# A nanobody on the helix and strands of a Geobacter hydrogenase

The binder covers a surface made of two parts: one face of a helix, with the loop that follows it, and a neighbouring patch of strands bordered by a second loop. The target is a hydrogenase from Geobacter, and the sequence used may be only one of its domains. The binder is a nanobody, a single antibody domain that reaches its target mainly through three loops, CDR1, CDR2 and CDR3. Structures and binding effects alike were inferred by computation; nothing described here was measured.

Target sequence: MLSFRSMTEVQTHKARIPPQIFSHLTTVMEGVLNAYENYDPDNDGYVVLLTPETTNADAMRMIGIPWAEVHFESVIYNQPSRCFVACALCNNQFALSVIVPDAPWLSRLDRHLRGRLVMEMEGKDVE

Starting nanobody: QVQLQESGGGLVQAGGSLRLSCAASGSPYLLAVMGWYRQAPGKEREFVAAINNNGSTNYADSVKGRFTISRDNAKNTVYLQMNSLKPEDTAVYYCASFFGPSWGQGTQVTVSS

Folding the sequences together gives this model.
Amino acid sequence: MLSFRSMTEVQTHKARIPPQIFSHLTTVMEGVLNAYENYDPDNDGYVVLLTPETTNADAMRMIGIPWAEVHFESVIYNQPSRCFVACALCNNQFALSVIVPDAPWLSRLDRHLRGRLVMEMEGKDVE
Amino acid sequence: QVQLQESGGGLVQAGGSLRLSCAASGSPYLLAVMGWYRQAPGKEREFVAAINNNGSTNYADSVKGRFTISRDNAKNTVYLQMNSLKPEDTAVYYCASFFGPSWGQGTQVTVSS
Repeated sequence: MLSFRSMTEVQTHKARIPPQIFSHLTTVMEGVLNAYENYDPDNDGYVVLLTPETTNADAMRMIGIPWAEVHFESVIYNQPSRCFVACALCNNQFALSVIVPDAPWLSRLDRHLRGRLVMEMEGKDVE
Repeated sequence: QVQLQESGGGLVQAGGSLRLSCAASGSPYLLAVMGWYRQAPGKEREFVAAINNNGSTNYADSVKGRFTISRDNAKNTVYLQMNSLKPEDTAVYYCASFFGPSWGQGTQVTVSS
């Protein structure tokens, strides 16, 4: 699981991220950076990319622990990159953008994570 | 998802004014930061202005002092007041949701000399 608070951090990972996913990540990060005159990721939020190394414990921590006052409100599918962006706004202020690549890159994890995120959007609880 | 519909584009003489509107619907996340990009012929889409749901704004340097972004949260509508228009402001203007991001279909603004 990778988190990004600047375009420099995004660019540092270019070689390890498939090109279409990297292009989408860059577009998501640009949107966040353009949103604020003085971007402060501690207050404004940041971008997360799920990776093949992301564990079920990491995914559950994002959904079900103290920072999980964050309710995922939207899942946006980007056809060119084949990614979902699971999106949450905490206290009308902190915006978390989680990029979830489609099945071919996260085949072990993506099925359970996508199912969990869809259930959160529908307002269903999962233990 | 988000629905974004721009209006208010047109032809205007240099030094004139135009007001763009964007009707929006979507989740609180998708509507939290909205605004405008523009794309001139043969150029890449560029950031113009953004407004947060708390009223905070961000502007591209090229439009500061001439353009004012505002929003009506009750109507989910975002406005771009464009004053002192120049021929270089000629572009298709896209309403945008900055988280995601998502764009509307665009509205043409043409500034004649």

Residues are numbered sequentially along each chain as shown, not by an antibody scheme.

On the target, the helix contributes H24, T27, V28, E30, G31, V32, N34 and A35, and the chain continues into Y36 and E37. The strands contribute I76, V85, C87 and S97, with E73 and S74 in the loop beside them. The surface is therefore largely apolar, with polar groups around it.

In the starting model, the binder's CDR3 lay along the helix: F98 against G31, N34 and A35, F99 against V32, Y36 and A95, and P101 against T27 and V28. CDR1 covered the strands through Y29 and L30, while S27 hydrogen-bonded to S74 and V33 met A35. In CDR2, A50 touched A35 and N58 held the loop after the helix. Framework residues Y37 and F47 both met N34.

## CDR3 along the helix

The first variant carried one substitution in the binder's CDR3, F98V. It is predicted to be severely damaging, so the starting design stayed the best design so far. F98 had rested against the target's G31, N34 and A35. With V98, the prediction did not settle on a reliable placement, so no replacement contacts can be read. The likely reason is size: valine is apolar too, but it is much smaller than phenylalanine and has no ring to cover this stretch of helix.

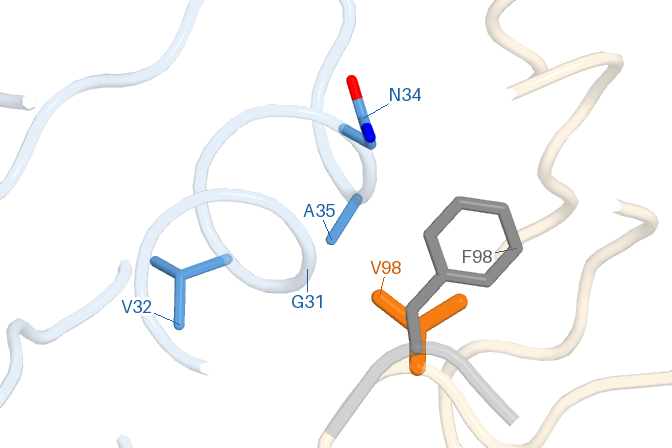
Close-up of F98V, with the old side chain in gray, the new one in orange, and target residues G31, V32, N34 and A35 in blue. Dashes in these pictures mark polar contacts in a single prediction; some don't hold up in repeat predictions, and the text doesn't count them.

## CDR1 and CDR2 around the helix end

The next variant combined P28G in CDR1 with A50S and N53D in CDR2. Computed binding went down by a large margin, and the starting design was kept. Of the three original residues, only A50 had a firm contact, with the target's A35; N53 grazed N92, and P28 had no steady partner. The variant's placement was too uncertain to interpret. Serine's added polarity may suit the apolar A35 poorly, but the three substitutions were not separated, so the loss cannot be assigned.

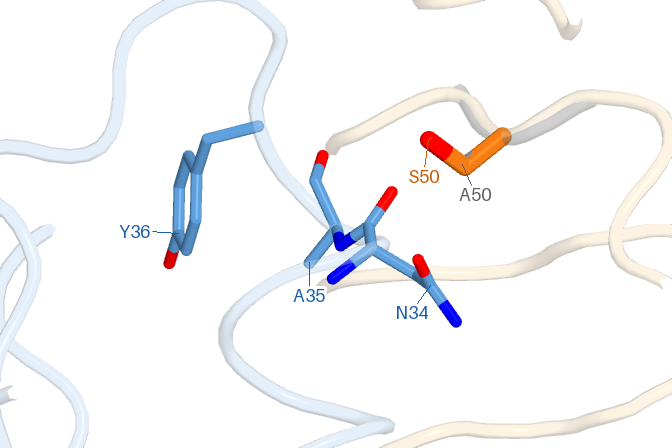
Close-up of A50S, with the variant laid onto the earlier design's pose and target residues N34, A35 and Y36 drawn.

Another variant changed both loops that flank the strands: Y29Q in CDR1, with F98D and F99L in CDR3. The predicted effect was strongly negative, and the starting design remained in place. Y29 had lain against the target's C87 and A95 and hydrogen-bonded to S97, while F98 and F99 had covered the helix from G31 to Y36. No dependable new arrangement emerged. Three aromatic rings were lost together, and that shared loss of apolar surface is a plausible cause, though the result does not say which one mattered most.

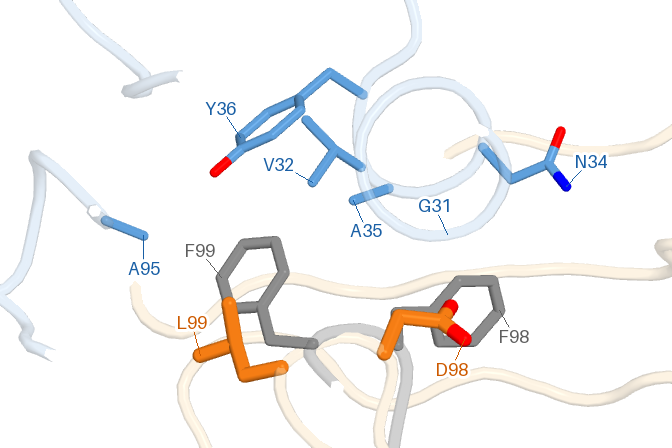
Close-up of F98D and F99L, with the variant laid onto the earlier design's pose and target residues G31, V32, N34, A35, Y36 and A95 drawn.

N58R in CDR2 was then tested with F98N and F99L in CDR3. This combination is predicted to be highly damaging, and the starting design was not replaced. The N58 side chain had hydrogen-bonded to the backbone of the target's N34 and Y36 and had also touched Y36 and E37. An arginine there might have been attracted to the acidic E37, but the model gave no trustworthy position in which to see it. Any such attraction was probably outweighed by the other changes, which replaced two aromatic rings with a polar and a smaller apolar side chain.

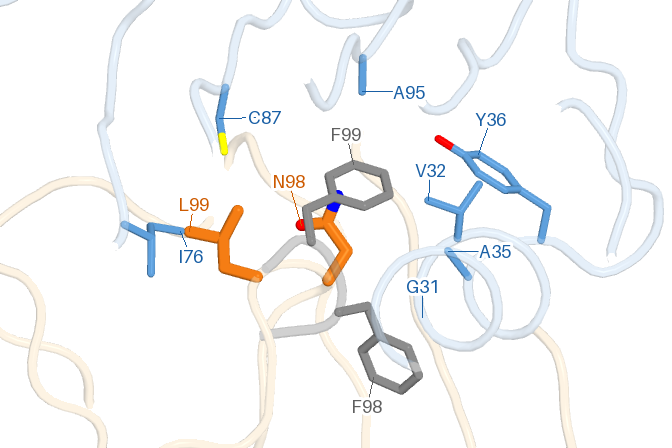
Close-up of F98N and F99L, with the variant laid onto the earlier design's pose and target residues G31, V32, A35, Y36, I76, C87 and A95 drawn.

L30P and V33Y in CDR1 were paired with F98Y in CDR3. Computed binding fell sharply, so the starting design was still the reference. Here the new pose could be read, and the binder had shifted. Y33 touched the target's V32, A35 and Y36 and hydrogen-bonded to Y36; Y98 touched G31 and hydrogen-bonded to S97. Elsewhere, K64 formed a salt bridge with E37, and F99 reached V85 and A86. Against that, P30 only brushed E73 where L30 had covered S74 and I76, S27 lost its bond to S74, A50 left A35, and F99 left Y36. The added bulk of the tyrosines may have forced the shift, and the new contacts did not make up for it in the prediction.

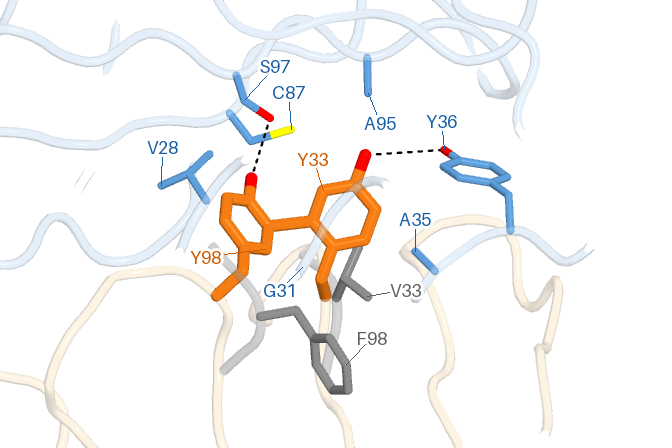
Close-up of V33Y and F98Y, with the old binder laid onto the new pose and target residues V28, G31, A35, Y36, C87, A95 and S97 drawn.

V33Y returned in a different combination, with N58S in CDR2 and F99M in CDR3. Again the predicted effect was negative and large, and the starting design was retained. The original residues had met A35 through V33, the loop from N34 to E37 through N58, and V32, Y36 and A95 through F99. None of these positions could be followed with confidence in the variant. Serine is polar like asparagine but shorter, so it may reach the target's loop less well; the other two substitutions could equally have contributed.

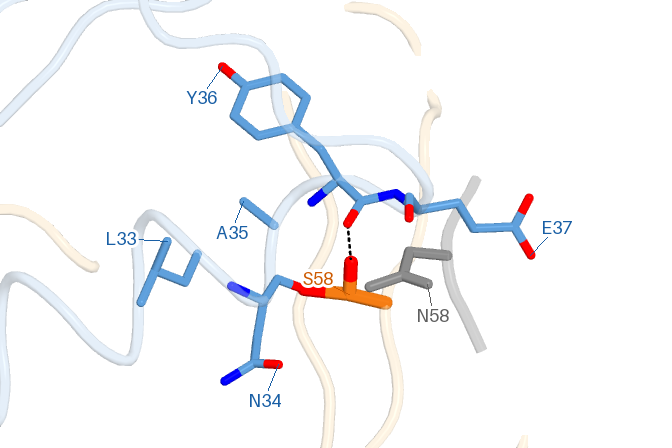
Close-up of N58S, with target residues L33, N34, A35, Y36 and E37 drawn.

## The T27 and V28 end of the helix

P101F was tested alone, near the end of the binder's CDR3. It is predicted to be very damaging, leaving the starting design as the best design so far. P101 had sat against the target's T27 and V28. F101 kept V28 and added V85 but gave up T27, the whole pose moved, and S27 lost its hydrogen bond to S74. Phenylalanine is apolar, so the trouble is more likely its size, which may have pushed the binder out of its earlier position.

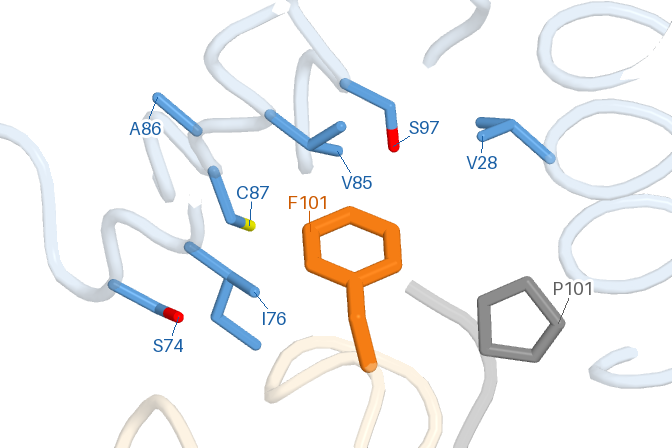
Close-up of P101F, with target residues V28, S74, I76, V85, A86, C87 and S97 drawn.

## CDR1 over the strands, CDR2 over the loop

The next variant joined Y29W and L30I in CDR1 with N58H in CDR2. This set is predicted to be advantageous, and all three substitutions were carried forward in a new best design so far. W29 touched the target's S74, A86 and C87, giving up A95 and the hydrogen bond to S97. I30 kept I76 but not S74. H58 still hydrogen-bonded through its side chain to target backbone, now at N34 and A35, and touched A35, Y36 and E37. V2 gained I76, while A50 lost its firm contact with A35. Tryptophan's large, mostly apolar ring system plausibly suits the patch around A86 and C87, but the gain belongs to the set and not to any one member.

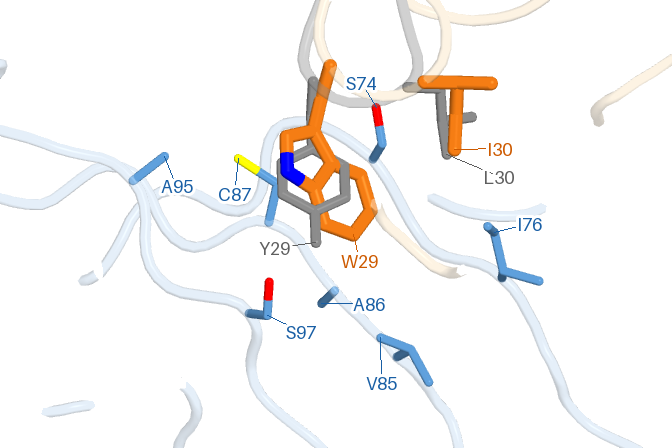
Close-up of Y29W and L30I, with target residues S74, I76, V85, A86, C87, A95 and S97 drawn.

From this new base, S27N in CDR1 was combined with H58N in CDR2, which restored the original asparagine, and P101A in CDR3. Computed binding dropped heavily, and the design with W29, I30 and H58 was kept. S27 had hydrogen-bonded to the target's S74, H58 had held the loop after the helix, and P101 had covered T27 and V28. The predicted placement was too unsure to show what replaced them. Alanine offers less apolar surface than proline, which may be part of the cause, but asparagine at 58 had served in the starting design, so this result does not condemn it.

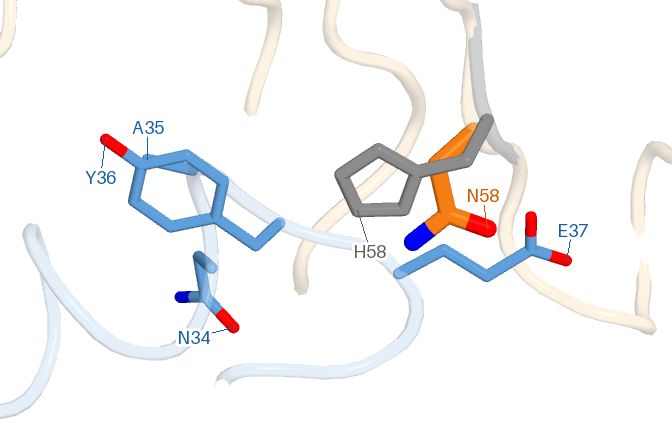
Close-up of H58N, with the variant laid onto the earlier design's pose and target residues N34, A35, Y36 and E37 drawn.

## The two phenylalanines of CDR3

F99M was made alone in the binder's CDR3. The predicted effect was strongly negative, and the best design so far did not change. In that design F99 touched the target's V32, A35 and Y36; for M99 no reliable contacts could be assigned. Methionine is apolar and fairly large, so the flat aromatic ring itself is probably what this site was missing.

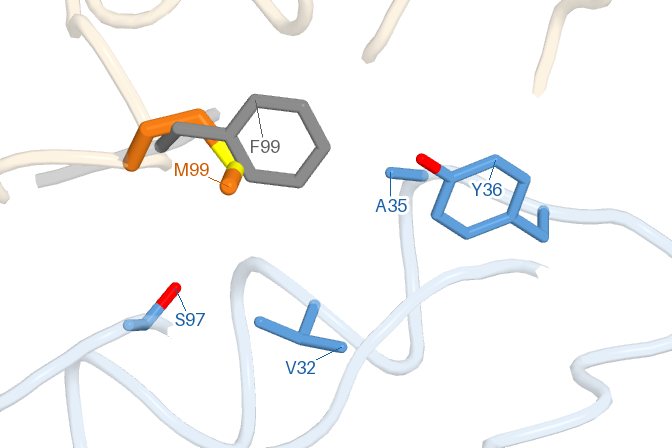
Close-up of F99M, with target residues V32, A35, Y36 and S97 drawn.

A broader CDR3 variant carried F98L, F99A and S102N. It is predicted to be greatly damaging, and the best design so far stood. F98 had been against the target's N34 and A35, F99 against V32, A35 and Y36, and S102 had come only marginally near I76. The variant's pose was not well defined. Losing both rings at once is a reasonable explanation, with the part played by S102N unknown.

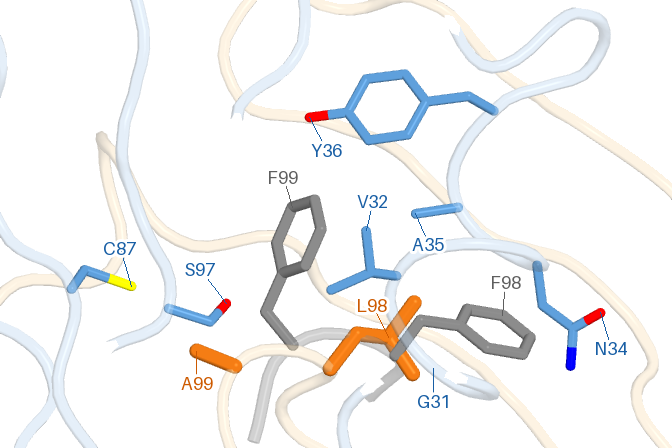
Close-up of F98L and F99A, with target residues G31, V32, N34, A35, Y36, C87 and S97 drawn.

F98S then tested position 98 by itself. Computed binding went far down, and F98 was kept. The phenylalanine had covered the target's N34 and A35, and the prediction offered no secure contact for the serine. A small polar side chain likely leaves much of that helix face uncovered.

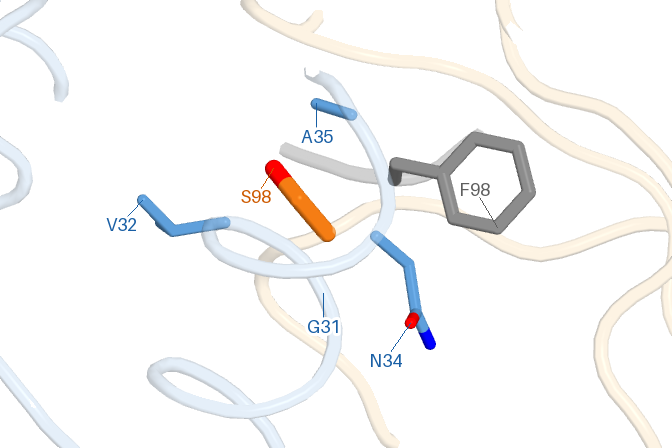
Close-up of F98S, with target residues G31, V32, N34 and A35 drawn.

The following variant spread its substitutions across all three loops: I30T in CDR1, A50S in CDR2 and G100D in CDR3. The predicted effect was negative by a wide margin, and none was adopted. I30 had rested on the target's I76, A50 had made slight contact with N34 and A35, and G100 had lain close to H24, V28, I76 and V85 without a firm hold. The new positions remained unresolved. Placing a negative charge at 100, beside V28, I76 and V85, may have been costly, though the other substitutions also added polarity.

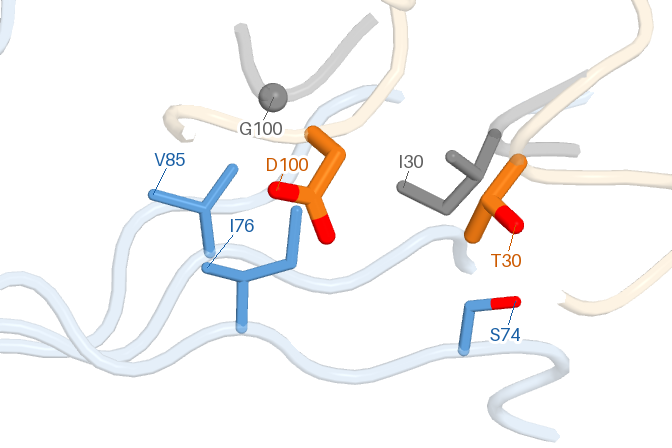
Close-up of I30T and G100D, with the variant laid onto the earlier design's pose and target residues S74, I76 and V85 drawn.

## The outer edge of CDR2

T57W was a single substitution next to H58 in the binder's CDR2. It is predicted to be advantageous, and W57 joined W29, I30 and H58 in the best design so far. The contacts do not explain the gain. T57 had only skimmed the target's E37, and W57 did no more, while H58 lost its touch on A35. The benefit is best treated as a computed result without a visible cause.

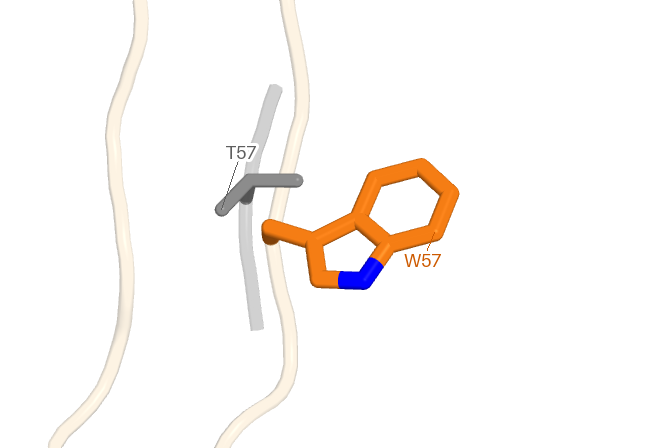
Close-up of T57W, where no target residue is close enough to be drawn.

## CDR1 beside S74 and C87

W29R, made alone, replaced the CDR1 tryptophan with a positively charged side chain. Computed binding went down, clearly but less drastically than in many other variants, and W29 was kept. The tryptophan had lain against the target's C87; the arginine turned to E73 instead. Opposite charges should attract there, yet that attraction probably did not repay the loss of apolar contact at C87.

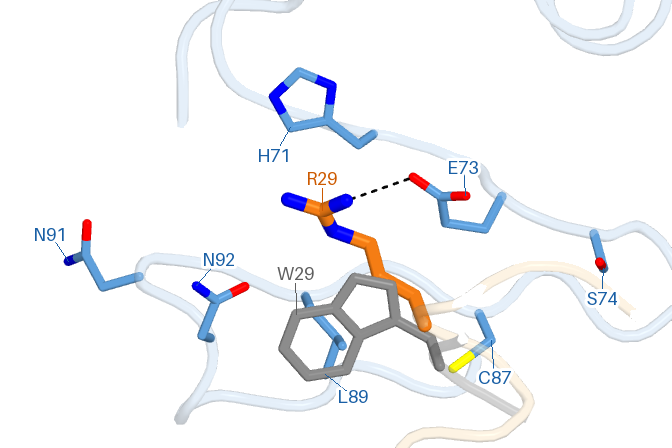
Close-up of W29R, with target residues H71, E73, S74, C87, L89, N91 and N92 drawn.

Larger rings were then tried at several places together: S27Y in CDR1, H58W in CDR2 and F98Y in CDR3. The combination is predicted to be heavily damaging, and the best design so far was unchanged. S27 had hydrogen-bonded to the target's S74, H58 had bonded to the backbone of N34 and Y36, and F98 had covered N34 and A35. No pose was firm enough to compare. Added bulk at 27 and 58 may have been hard to fit, but the variant cannot show which substitution did the harm.

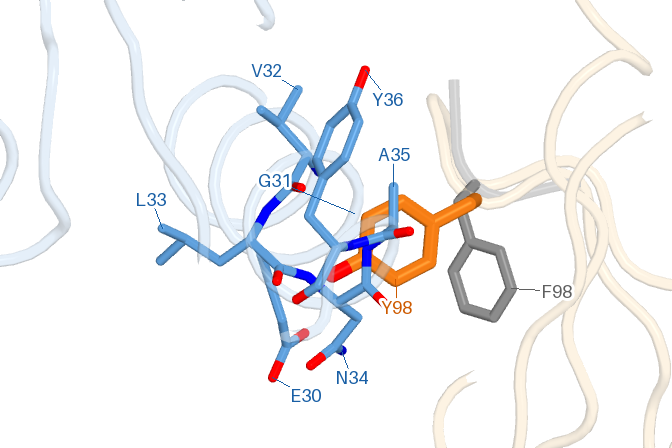
Close-up of F98Y, with the variant laid onto the earlier design's pose and target residues E30, G31, V32, L33, N34, A35 and Y36 drawn.

S27R in CDR1 was combined with F99D and G100Y in CDR3. The predicted effect was again strongly negative, and the previous residues stayed. S27's bond to the target's S74, F99's cover over V32, A35 and Y36, and G100's close approach to the strands had all been in place before; their replacements had no credible location. An acidic side chain is a poor match for the apolar V32 and A35, which probably contributed alongside the two bulkier substitutions.

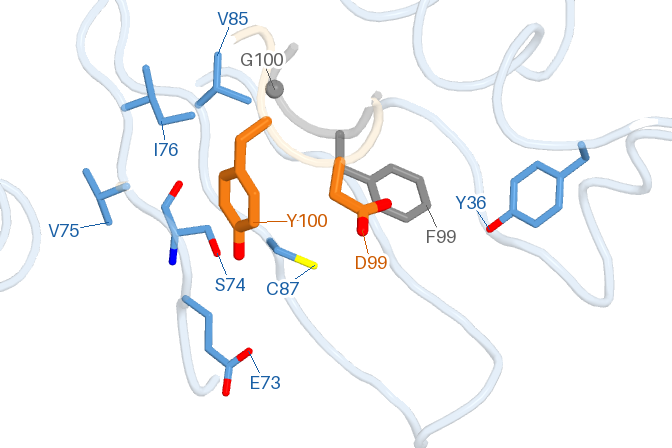
Close-up of F99D and G100Y, with the variant laid onto the earlier design's pose and target residues Y36, E73, S74, V75, I76, V85 and C87 drawn.

## V33 and P101 against the helix

V33F was tested alone at the CDR1 position facing the helix end. It is predicted to be extremely damaging, and V33 was retained. The valine had fitted against the target's A35, whereas the phenylalanine's position could not be established. Since both are apolar, excess size is the likelier problem.

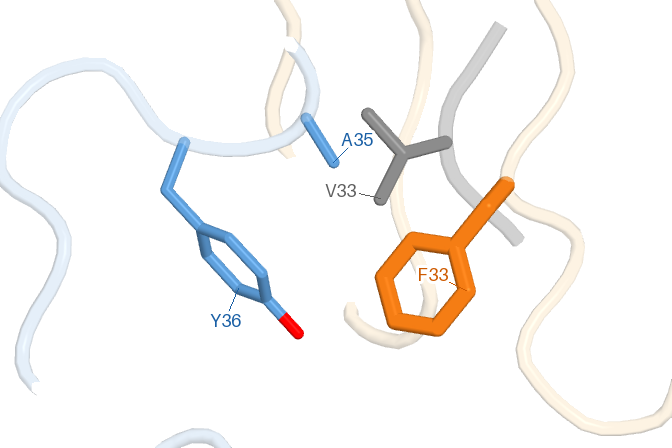
Close-up of V33F, with target residues A35 and Y36 drawn.

P101R, also alone, put a long, charged side chain near the end of CDR3. Computed binding declined greatly, and P101 remained in the best design so far. The proline had covered the target's T27 and V28; the arginine was given no dependable contacts. Its charge and length were probably a poor exchange for a compact apolar residue beside V28.

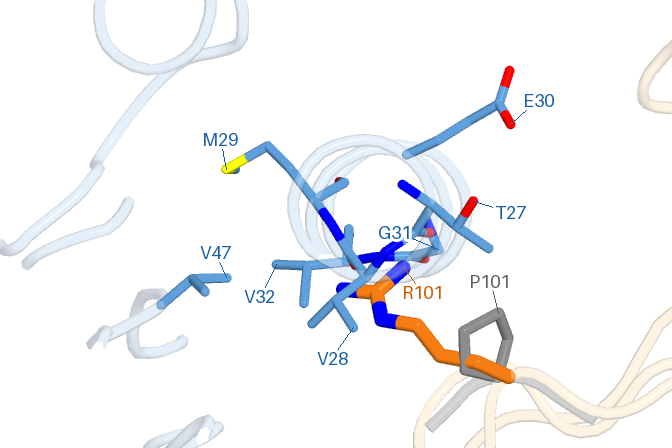
Close-up of P101R, with the variant laid onto the earlier design's pose and target residues T27, V28, M29, E30, G31, V32 and V47 drawn.

## The final interface

The overall best design carries Y29W, L30I, T57W and N58H, and its computed binding is far better than that of the starting nanobody. Its predicted interface is confident. Beyond the contacts already described, the backbone of I30 hydrogen-bonds to the target's S74, and framework residue W103 touches T27.

Final nanobody: QVQLQESGGGLVQAGGSLRLSCAASGSPWILAVMGWYRQAPGKEREFVAAINNNGSWHYADSVKGRFTISRDNAKNTVYLQMNSLKPEDTAVYYCASFFGPSWGQGTQVTVSS

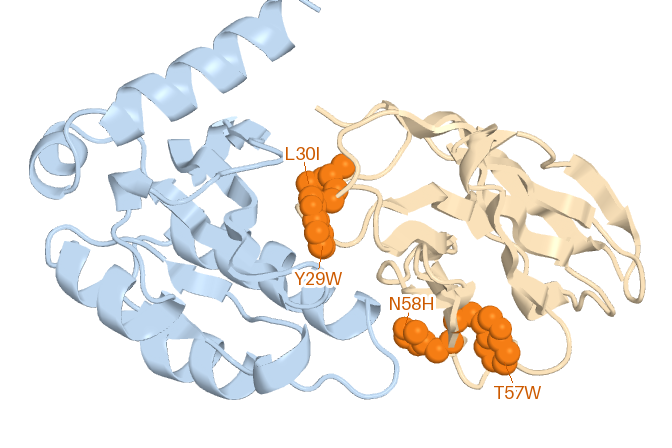
The whole final complex, with the target in pale blue, the binder in pale orange, and the side chains that differ from the start shown as orange spheres.

## What this target wants from a binder

The predictions favor an aromatic core in CDR3. Phenylalanine at 98 covers N34 and A35, and both single substitutions there, to valine and serine, were strongly damaging. Tyrosine also failed, but only in company, so its own effect is unknown. At 99, phenylalanine serves V32, A35 and Y36, and even apolar methionine was a poor replacement when tested alone.

Around that core, compact apolar residues are favored. V33 suits the space at A35, and phenylalanine there was badly received. P101 suits T27 and V28, where neither a bulky ring nor a long charged side chain was tolerated.

Over the strands, the predictions favor tryptophan at 29, near C87, over arginine, even with E73 close by. Isoleucine at 30 fits the apolar I76, though its own contribution was never isolated. At 58, a side chain that can hydrogen-bond to the backbone after the helix looks suitable; histidine arrived in a favorable set, but its advantage over asparagine is unproven. Tryptophan at 57 is favored by a clean single comparison, for reasons the contacts do not reveal.

Changes at S27, A50 and G100 appeared only in damaging combinations. Keeping S27's bond to S74 and the small residues at 50 and 100 is therefore the cautious choice, not an established rule. Above all, the predictions advise against trading the apolar cover over the helix for charge or polarity, and against adding bulk where the binder already sits close to it.